# Mutating a minibinder against a YceI-like protein

The target is a lipid/polyisoprenoid-binding YceI-like domain-containing protein from Chitinophagaceae.

Target sequence: MKKIILCLLIIPVSYTLKAQKFFTRNGEVSFYSKAPAETIQAENKQVLAIIDVSTKQVAFNLLTKGFLFQKQLMQDHFNEEVIESDKYPKASFTGKITDAVDLTKAGKYHVHITGQLTMHGVAKPVTTEADIEVASGELKATSSFKVAYEDYKITMPSLLKNNVAKTIAISVNIDCKPMNK

Starting 68-residue minibinder: MEELIEYFKERIKGLSPEEAYEELEDFIEYFVDNPFEDVPPFKEFPGITQDDFFDFVYAMYDYLDELE

In silico complex, binder last:
Amino acid sequence: MKKIILCLLIIPVSYTLKAQKFFTRNGEVSFYSKAPAETIQAENKQVLAIIDVSTKQVAFNLLTKGFLFQKQLMQDHFNEEVIESDKYPKASFTGKITDAVDLTKAGKYHVHITGQLTMHGVAKPVTTEADIEVASGELKATSSFKVAYEDYKITMPSLLKNNVAKTIAISVNIDCKPMNK
Amino acid sequence: MEELIEYFKERIKGLSPEEAYEELEDFIEYFVDNPFEDVPPFKEFPGITQDDFFDFVYAMYDYLDELE
Repeated sequence: MKKIILCLLIIPVSYTLKAQKFFTRNGEVSFYSKAPAETIQAENKQVLAIIDVSTKQVAFNLLTKGFLFQKQLMQDHFNEEVIESDKYPKASFTGKITDAVDLTKAGKYHVHITGQLTMHGVAKPVTTEADIEVASGELKATSSFKVAYEDYKITMPSLLKNNVAKTIAISVNIDCKPMNK
Repeated sequence: MEELIEYFKERIKGLSPEEAYEELEDFIEYFVDNPFEDVPPFKEFPGITQDDFFDFVYAMYDYLDELE
């Protein structure tokens, strides 16, 4: 007889239901370019972000028309001539946290993220570091990295060409809540 | 894509704004298999891509925000 019994009951403890995914629709992405004549900067506060703490996968998506500049003329140039928002309306990132950390526990973590940043119709690998804080069923993440805009086949219009550094500093600041609770 | 949007709008018909926002969040979690991979994220809508998923989310939040 095999007793094994039903420990079919071995109903795996692993099916305890905890929030595995964290989400925000109000993520913040900003970029900054120092130029001789003036600082060029913009911020998008309508970034969608999903982070799965069990798989350590992350995804970000934004509409390029969501970037706000101090000057409307600069915003128009960005959308029409730089990023070409009508043709390439979205930028996205899909990647993974590569560290062996347990993000289900409250704490502060410094992690490495690698993935693909797609913008202007071009996907390029990005590796960055992020600071993640998990507290009270909330996940906050910040990261900064640089890109060379020419890698994304972006050609600056002549009006901007001498005023924009070739590398752009990007900052990410998100505050996610558990999905489905 | 338009089919998914219409399906969800029908699903929230008659709900309060707060209930509709919760339903959208629940819908995303319950019906999305994997938003991070190159597979259809919605079982019942196998033609929807990850990119379409993000478009759906933007469209539905815009819709709900306009209802107040």

The site lies across the target's strands, where Phe23, Leu48, Ile50 and Ala59 offer nonpolar surface alongside Lys21, Asn61 and Lys90. Target loops add Arg25, Gln46, Met179 and Asn180. The binder meets this site with helix 2, helix 3 and the loop between them.

All structures here are modeled, and every binding outcome is a prediction drawn from them rather than a measurement. Each trial mutates the baseline, the best design so far.

## Helix 3 and the target's strands

Trial 1 is Tyr58Pro. In helix 3, the binder's Tyr58 hydrogen-bonds to the backbone of target Gln46 and Asn61 and rests against Leu48, Asn61 and Leu63. The mutant is predicted to bind less avidly than the baseline. No reliable pose emerges, probably because proline both removes the ring's contacts and disrupts the helix.

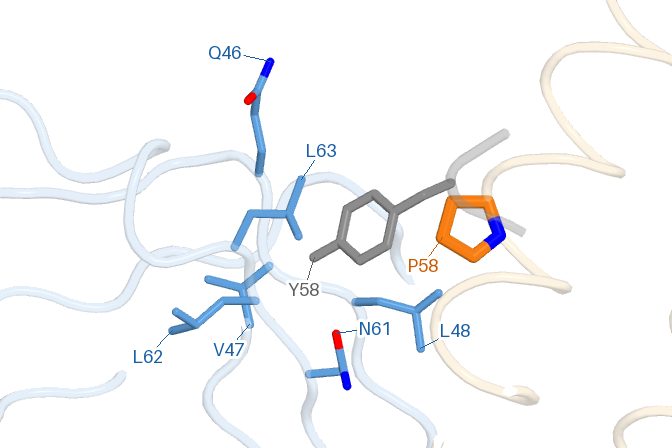
Tyr58Pro near target Gln46, Leu48, Asn61 and Leu63, with the old side chain gray, the new one orange and target residues blue. Here and below, any dashes link polar atoms that lie close in one sampled model; only those that persist from model to model count as bonds in the text.

Trial 2, Tyr58Lys, replaces the same ring with a flexible, charged chain. This should weaken binding in the model, and the binder's placement is again uncertain. Lysine suits a helix, so the likely problem is a charge, with no flat ring, beside the target's leucines.

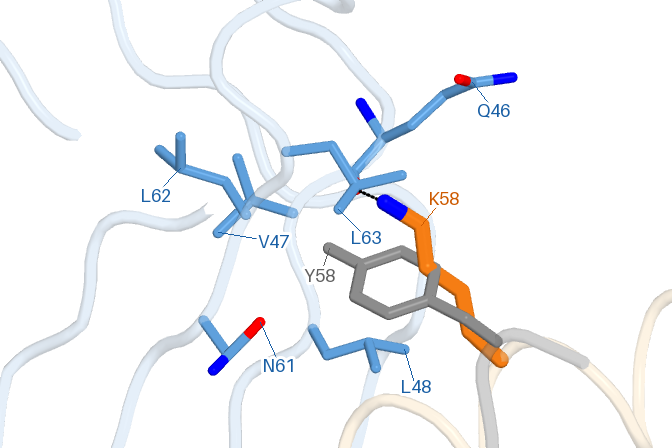
Tyr58Lys beside target Leu48, Asn61 and Leu63.

Trial 3 is Tyr30Arg+Phe53Glu+Phe54Met. Binder Tyr30 has no stable target contact, Phe53 touches target Ile50, and Phe54 lies on Leu48, Ala59 and Asn61. The prediction is probably looser binding than the baseline, without a dependable pose. A carboxylate near Ile50 or the loss of either phenylalanine ring could be responsible.

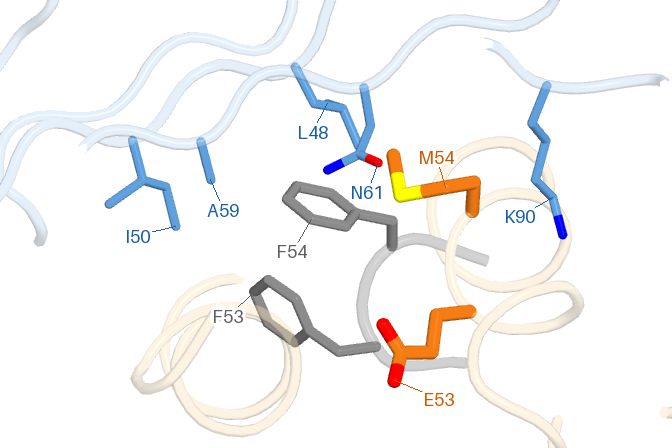
Phe53Glu and Phe54Met near target Leu48, Ile50, Ala59 and Asn61.

Trial 4 is Phe54His alone, at the ring covering target Leu48, Ala59 and Asn61. It is computed to be unfavorable for binding, and the complex is poorly defined. Histidine is aromatic but smaller and more polar, which suggests this spot needs a large hydrophobic side chain.

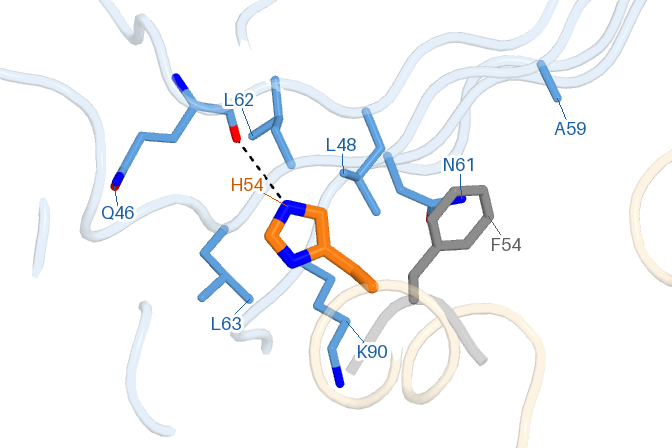
Phe54His beside target Leu48, Ala59 and Asn61.

Trial 5, Phe54Leu+Tyr58His+Tyr61Lys, changes the rings flanking target Leu48 along with binder Tyr61, which rests on target Phe23 and Arg25. In silico, the set should lower affinity. The model finds no convincing pose. Leucine may cover too little surface and lysine may repel Arg25, but no single mutation can be blamed.

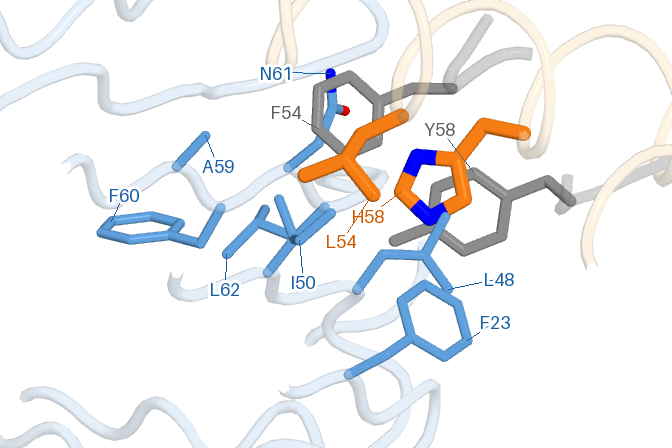
Phe54Leu and Tyr58His near target Leu48, Ala59 and Asn61.

## Helix 2, the loop and helix 3

Trial 6 is Asp26Tyr+Glu37Asn+Asp55Gln. Binder Asp26 grazes target Asn180, Glu37 has no lasting contact, and Asp55 forms a salt bridge with target Lys90. Together the mutations reduce predicted binding and leave the pose unresolved. Losing the charge pair with Lys90 is a plausible cause, though it is not tested alone.

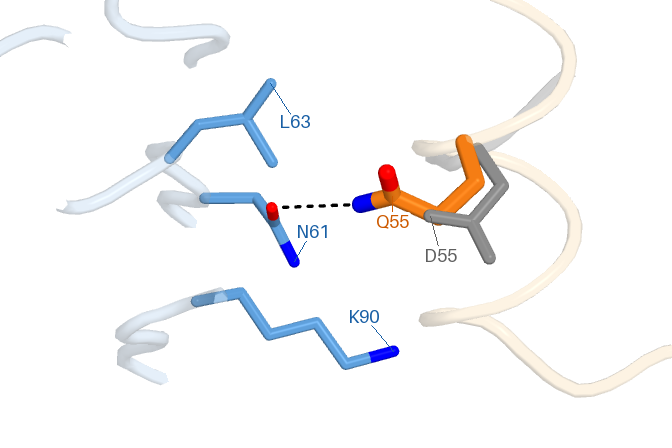
Asp55Gln near target Lys90, Asn61 and Leu63.

Trial 7 is Glu6Ala+Pro35Met+Tyr58His. Glu6, in helix 1, has no steady target contact, loop residue Pro35 brushes target Lys21 and Ile50, and Tyr58 holds its place by Gln46, Leu48, Asn61 and Leu63. This binder is expected to bind more avidly and becomes the baseline.

His58 packs against target Leu48, Leu62 and Leu63 and hydrogen-bonds to Asn61. Met35 skims Ala59 and Thr94, while Ala6 stays out of contact. Binder Tyr61 gains target Leu48, but Phe36 loses Val58 and Ala59, and Glu29 loses its packing on Asn180. Unlike proline or lysine, histidine keeps a hydrogen-bonding ring at position 58, which may explain its fit. It also appears in trial 5, so its partners evidently matter and it cannot take sole credit.

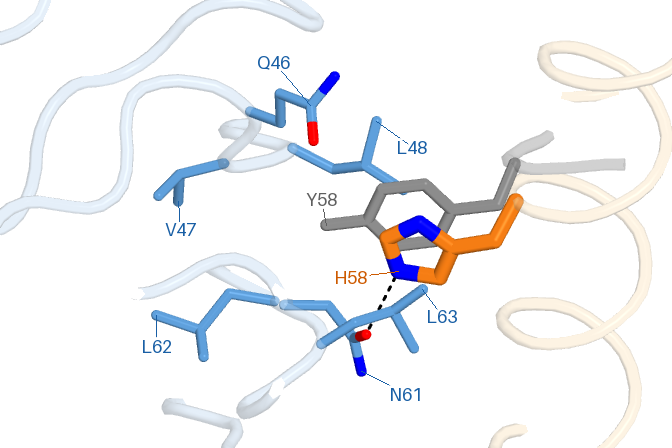
Tyr58His among target Leu48, Asn61, Leu62 and Leu63.

Trial 8 is Val32Pro+Phe36Tyr+Tyr61Gln. Binder Val32 sits on target Lys21 and Ile50, Phe36 on Gln57, and Tyr61 on Phe23, Arg25 and Leu48. Adding these mutations should make modeled binding weaker.

The binder shifts. Pro32 only grazes target Asn180, Tyr36 has no stable contact, and Gln61 keeps just Arg25, now with a hydrogen bond. Binder Tyr21 and Glu25 also reach Arg25, the latter through a salt bridge, but Ile28 and Glu29 leave target Met179 and Asp51 loses Lys90. Proline may distort helix 2, and the new polar contacts apparently do not repay the lost packing.

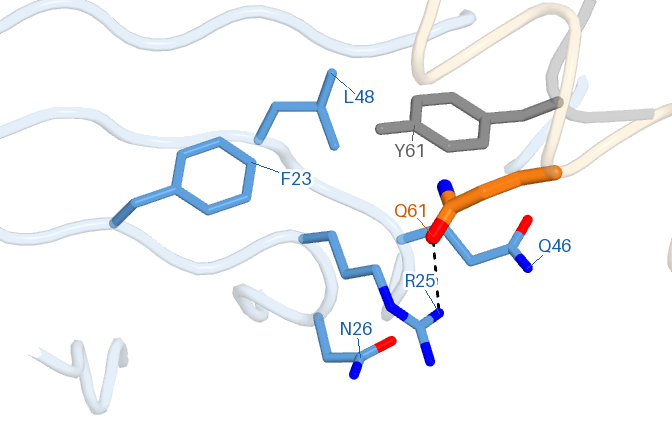
Tyr61Gln near target Phe23, Arg25 and Leu48.

Trial 9 is Phe54Gln, where the baseline's ring now packs against target Asn61. The prediction is much looser binding, with no trustworthy pose. Glutamine could in principle hydrogen-bond to asparagine, but as with histidine, a polar side chain seems a poor substitute for phenylalanine here.

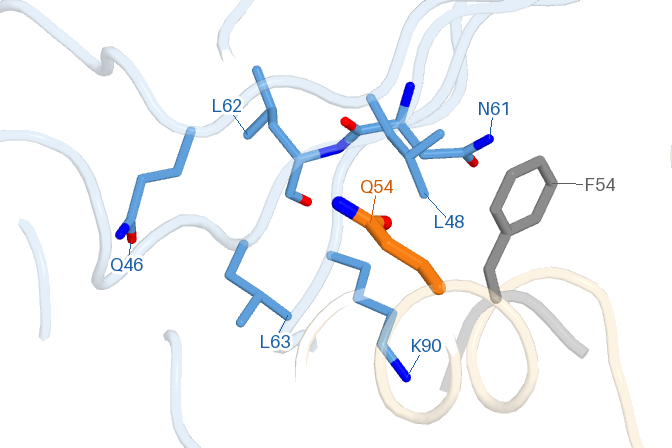
Phe54Gln near target Leu48, Asn61 and Lys90.

Trial 10 is Glu22Leu+Val32Gly+Tyr61Val. Binder Glu22 touches target Lys181, Val32 covers Lys21 and Ile50, and Tyr61 spans Phe23, Arg25 and Leu48. The set is predicted to be strongly unfavorable for binding, and the binder finds no settled position. Glycine and valine both remove packing surface and favor helices poorly, though their effects cannot be separated from that of Leu22.

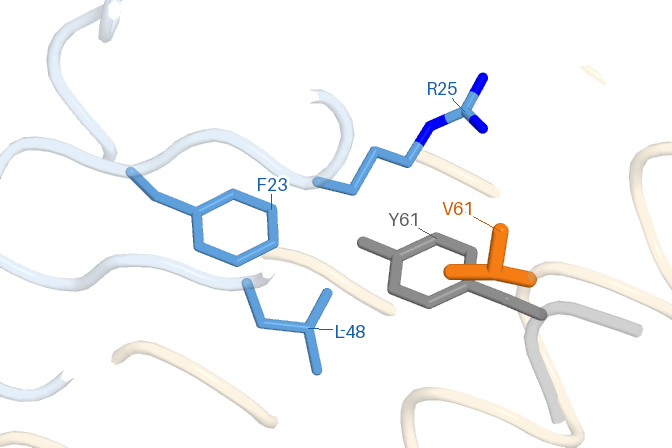
Tyr61Val near target Phe23, Arg25 and Leu48.

Trial 11 is Asp33Ala+Gln50Lys+Val57Ile. Binder Asp33 forms a salt bridge with target Lys21, Gln50 brushes Thr94, and Val57 packs on Leu48. In silico, these should raise affinity, and all are carried forward.

Ile57 stays on target Leu48, Ala33 lightly touches Lys21, and Lys50 makes no steady contact. Binder Phe36 gains target Ile50, Val58 and Ala59, while Tyr61 leaves Leu48. The larger isoleucine and the better-seated loop may together outweigh the salt bridge, which appears dispensable in this combination.

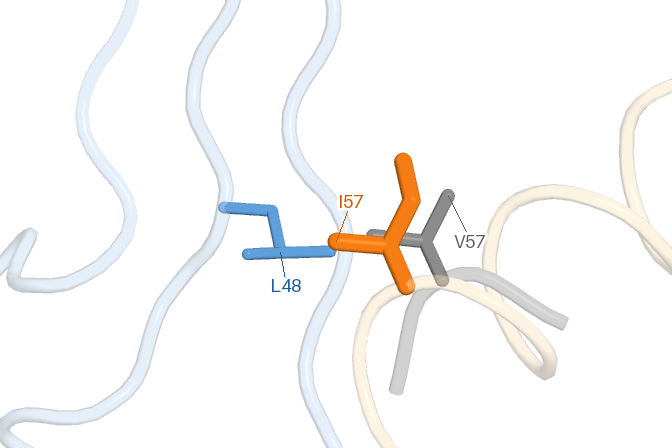
Val57Ile beside target Leu48.

## The rim of the interface

Trial 12 is Glu37Thr, at a binder loop residue with no stable target contact. It boosts predicted binding and joins the baseline. Thr37 also stays off the target, but binder Val32 gains target Met179 and Met35 gains Ile50. The effect is probably indirect, through the shape of the loop.

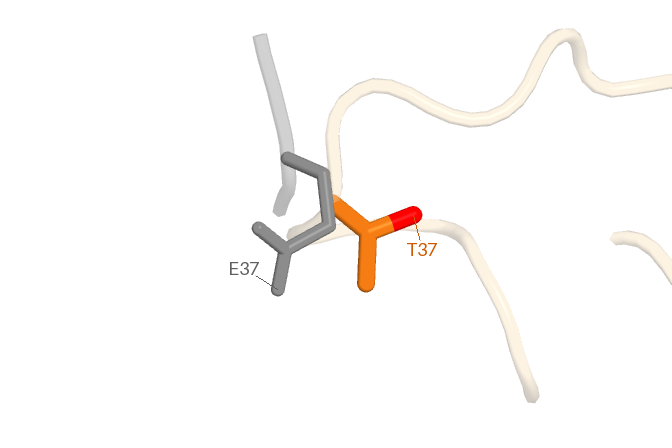
Glu37Thr, with no target residue close enough to draw.

Trial 13 is Lys50Met, at a helix 3 lysine that makes no lasting target contact. The mutant is predicted to bind far less avidly than the baseline. Met50 packs on target Thr94 and binder Phe54 gains Ala59, but Phe31 and Phe36 both lose target Ile50, and Phe36 also loses Val58. The new edge contact may tilt the binder away from more valuable packing.

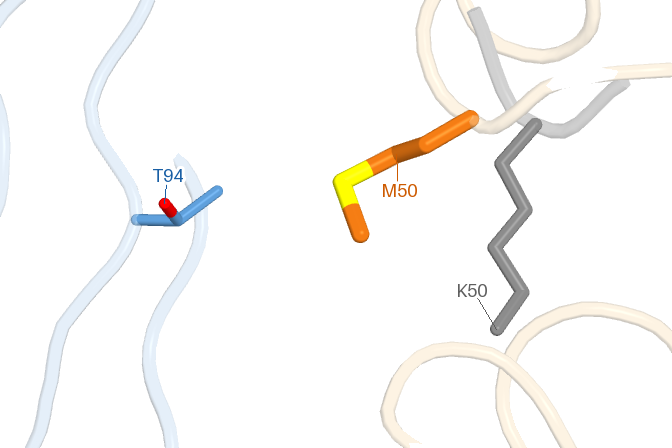
Lys50Met beside target Thr94.

Trial 14 is Glu29Asp, shortening a helix 2 side chain that lies against target Met179 and Asn180. This should make computed binding weaker. Asp29 keeps Met179 and trades Asn180 for Lys181. Aspartate's shorter reach and lower helix propensity may both contribute.

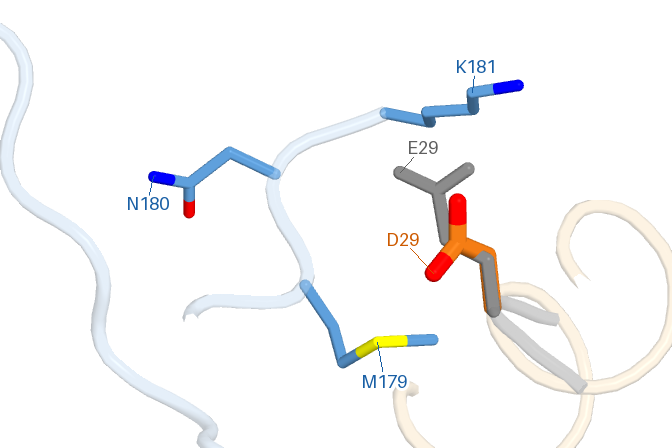
Glu29Asp near target Met179, Asn180 and Lys181.

Trial 15 is Phe42His, at a binder loop position without steady target contact. The prediction is probably tighter binding than the baseline, and the mutation is kept. His42 has no steady contact either, so the contacts do not explain the gain.

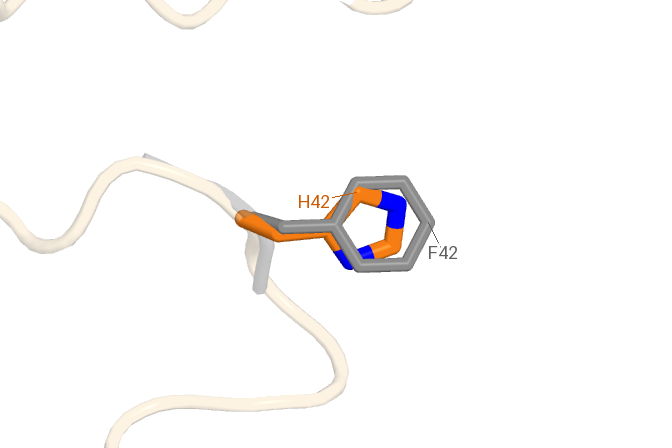
Phe42His, with no target residue near enough to show.

## The assembled interface

The best design is the product of trial 15 and carries Glu6Ala+Asp33Ala+Pro35Met+Glu37Thr+Phe42His+Gln50Lys+Val57Ile+Tyr58His. It is predicted to bind far better than the start, with a confidently modeled interface.

Final sequence: MEELIAYFKERIKGLSPEEAYEELEDFIEYFVANMFTDVPPHKEFPGITKDDFFDFIHAMYDYLDELE

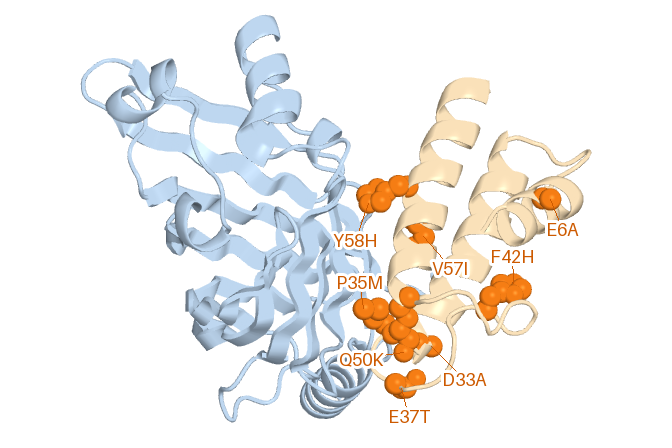
The final complex, with the target pale blue, the binder pale orange and side chains that differ from the start as orange spheres.

The predictions favor broad hydrophobic coverage of the target's strands. Binder Phe31, Val32, Met35, Phe36 and Phe54 gather around target Ile50, while Phe54, Ile57 and His58 cover Leu48. Position 54 does best with phenylalanine, and position 58 with a ring that can hydrogen-bond to target Asn61.

Around this core, binder Ile28, Glu29 and Val32 rest on target Met179. Acidic side chains pair with the target's basic ones, Asp51 and Asp55 with Lys90 and Asp65 with Arg25, on which binder Tyr61 also lies. Loop positions 37 and 42 favor threonine and histidine despite lacking steady contact.

The predictions argue against polar replacements at binder position 54, proline or lysine at 58, aspartate at 29 and methionine at 50. Replacing Val32 or Tyr61 also looks risky, although the evidence comes only from combined mutations. A new contact at the rim appears to be a poor trade when it costs packing on target Ile50.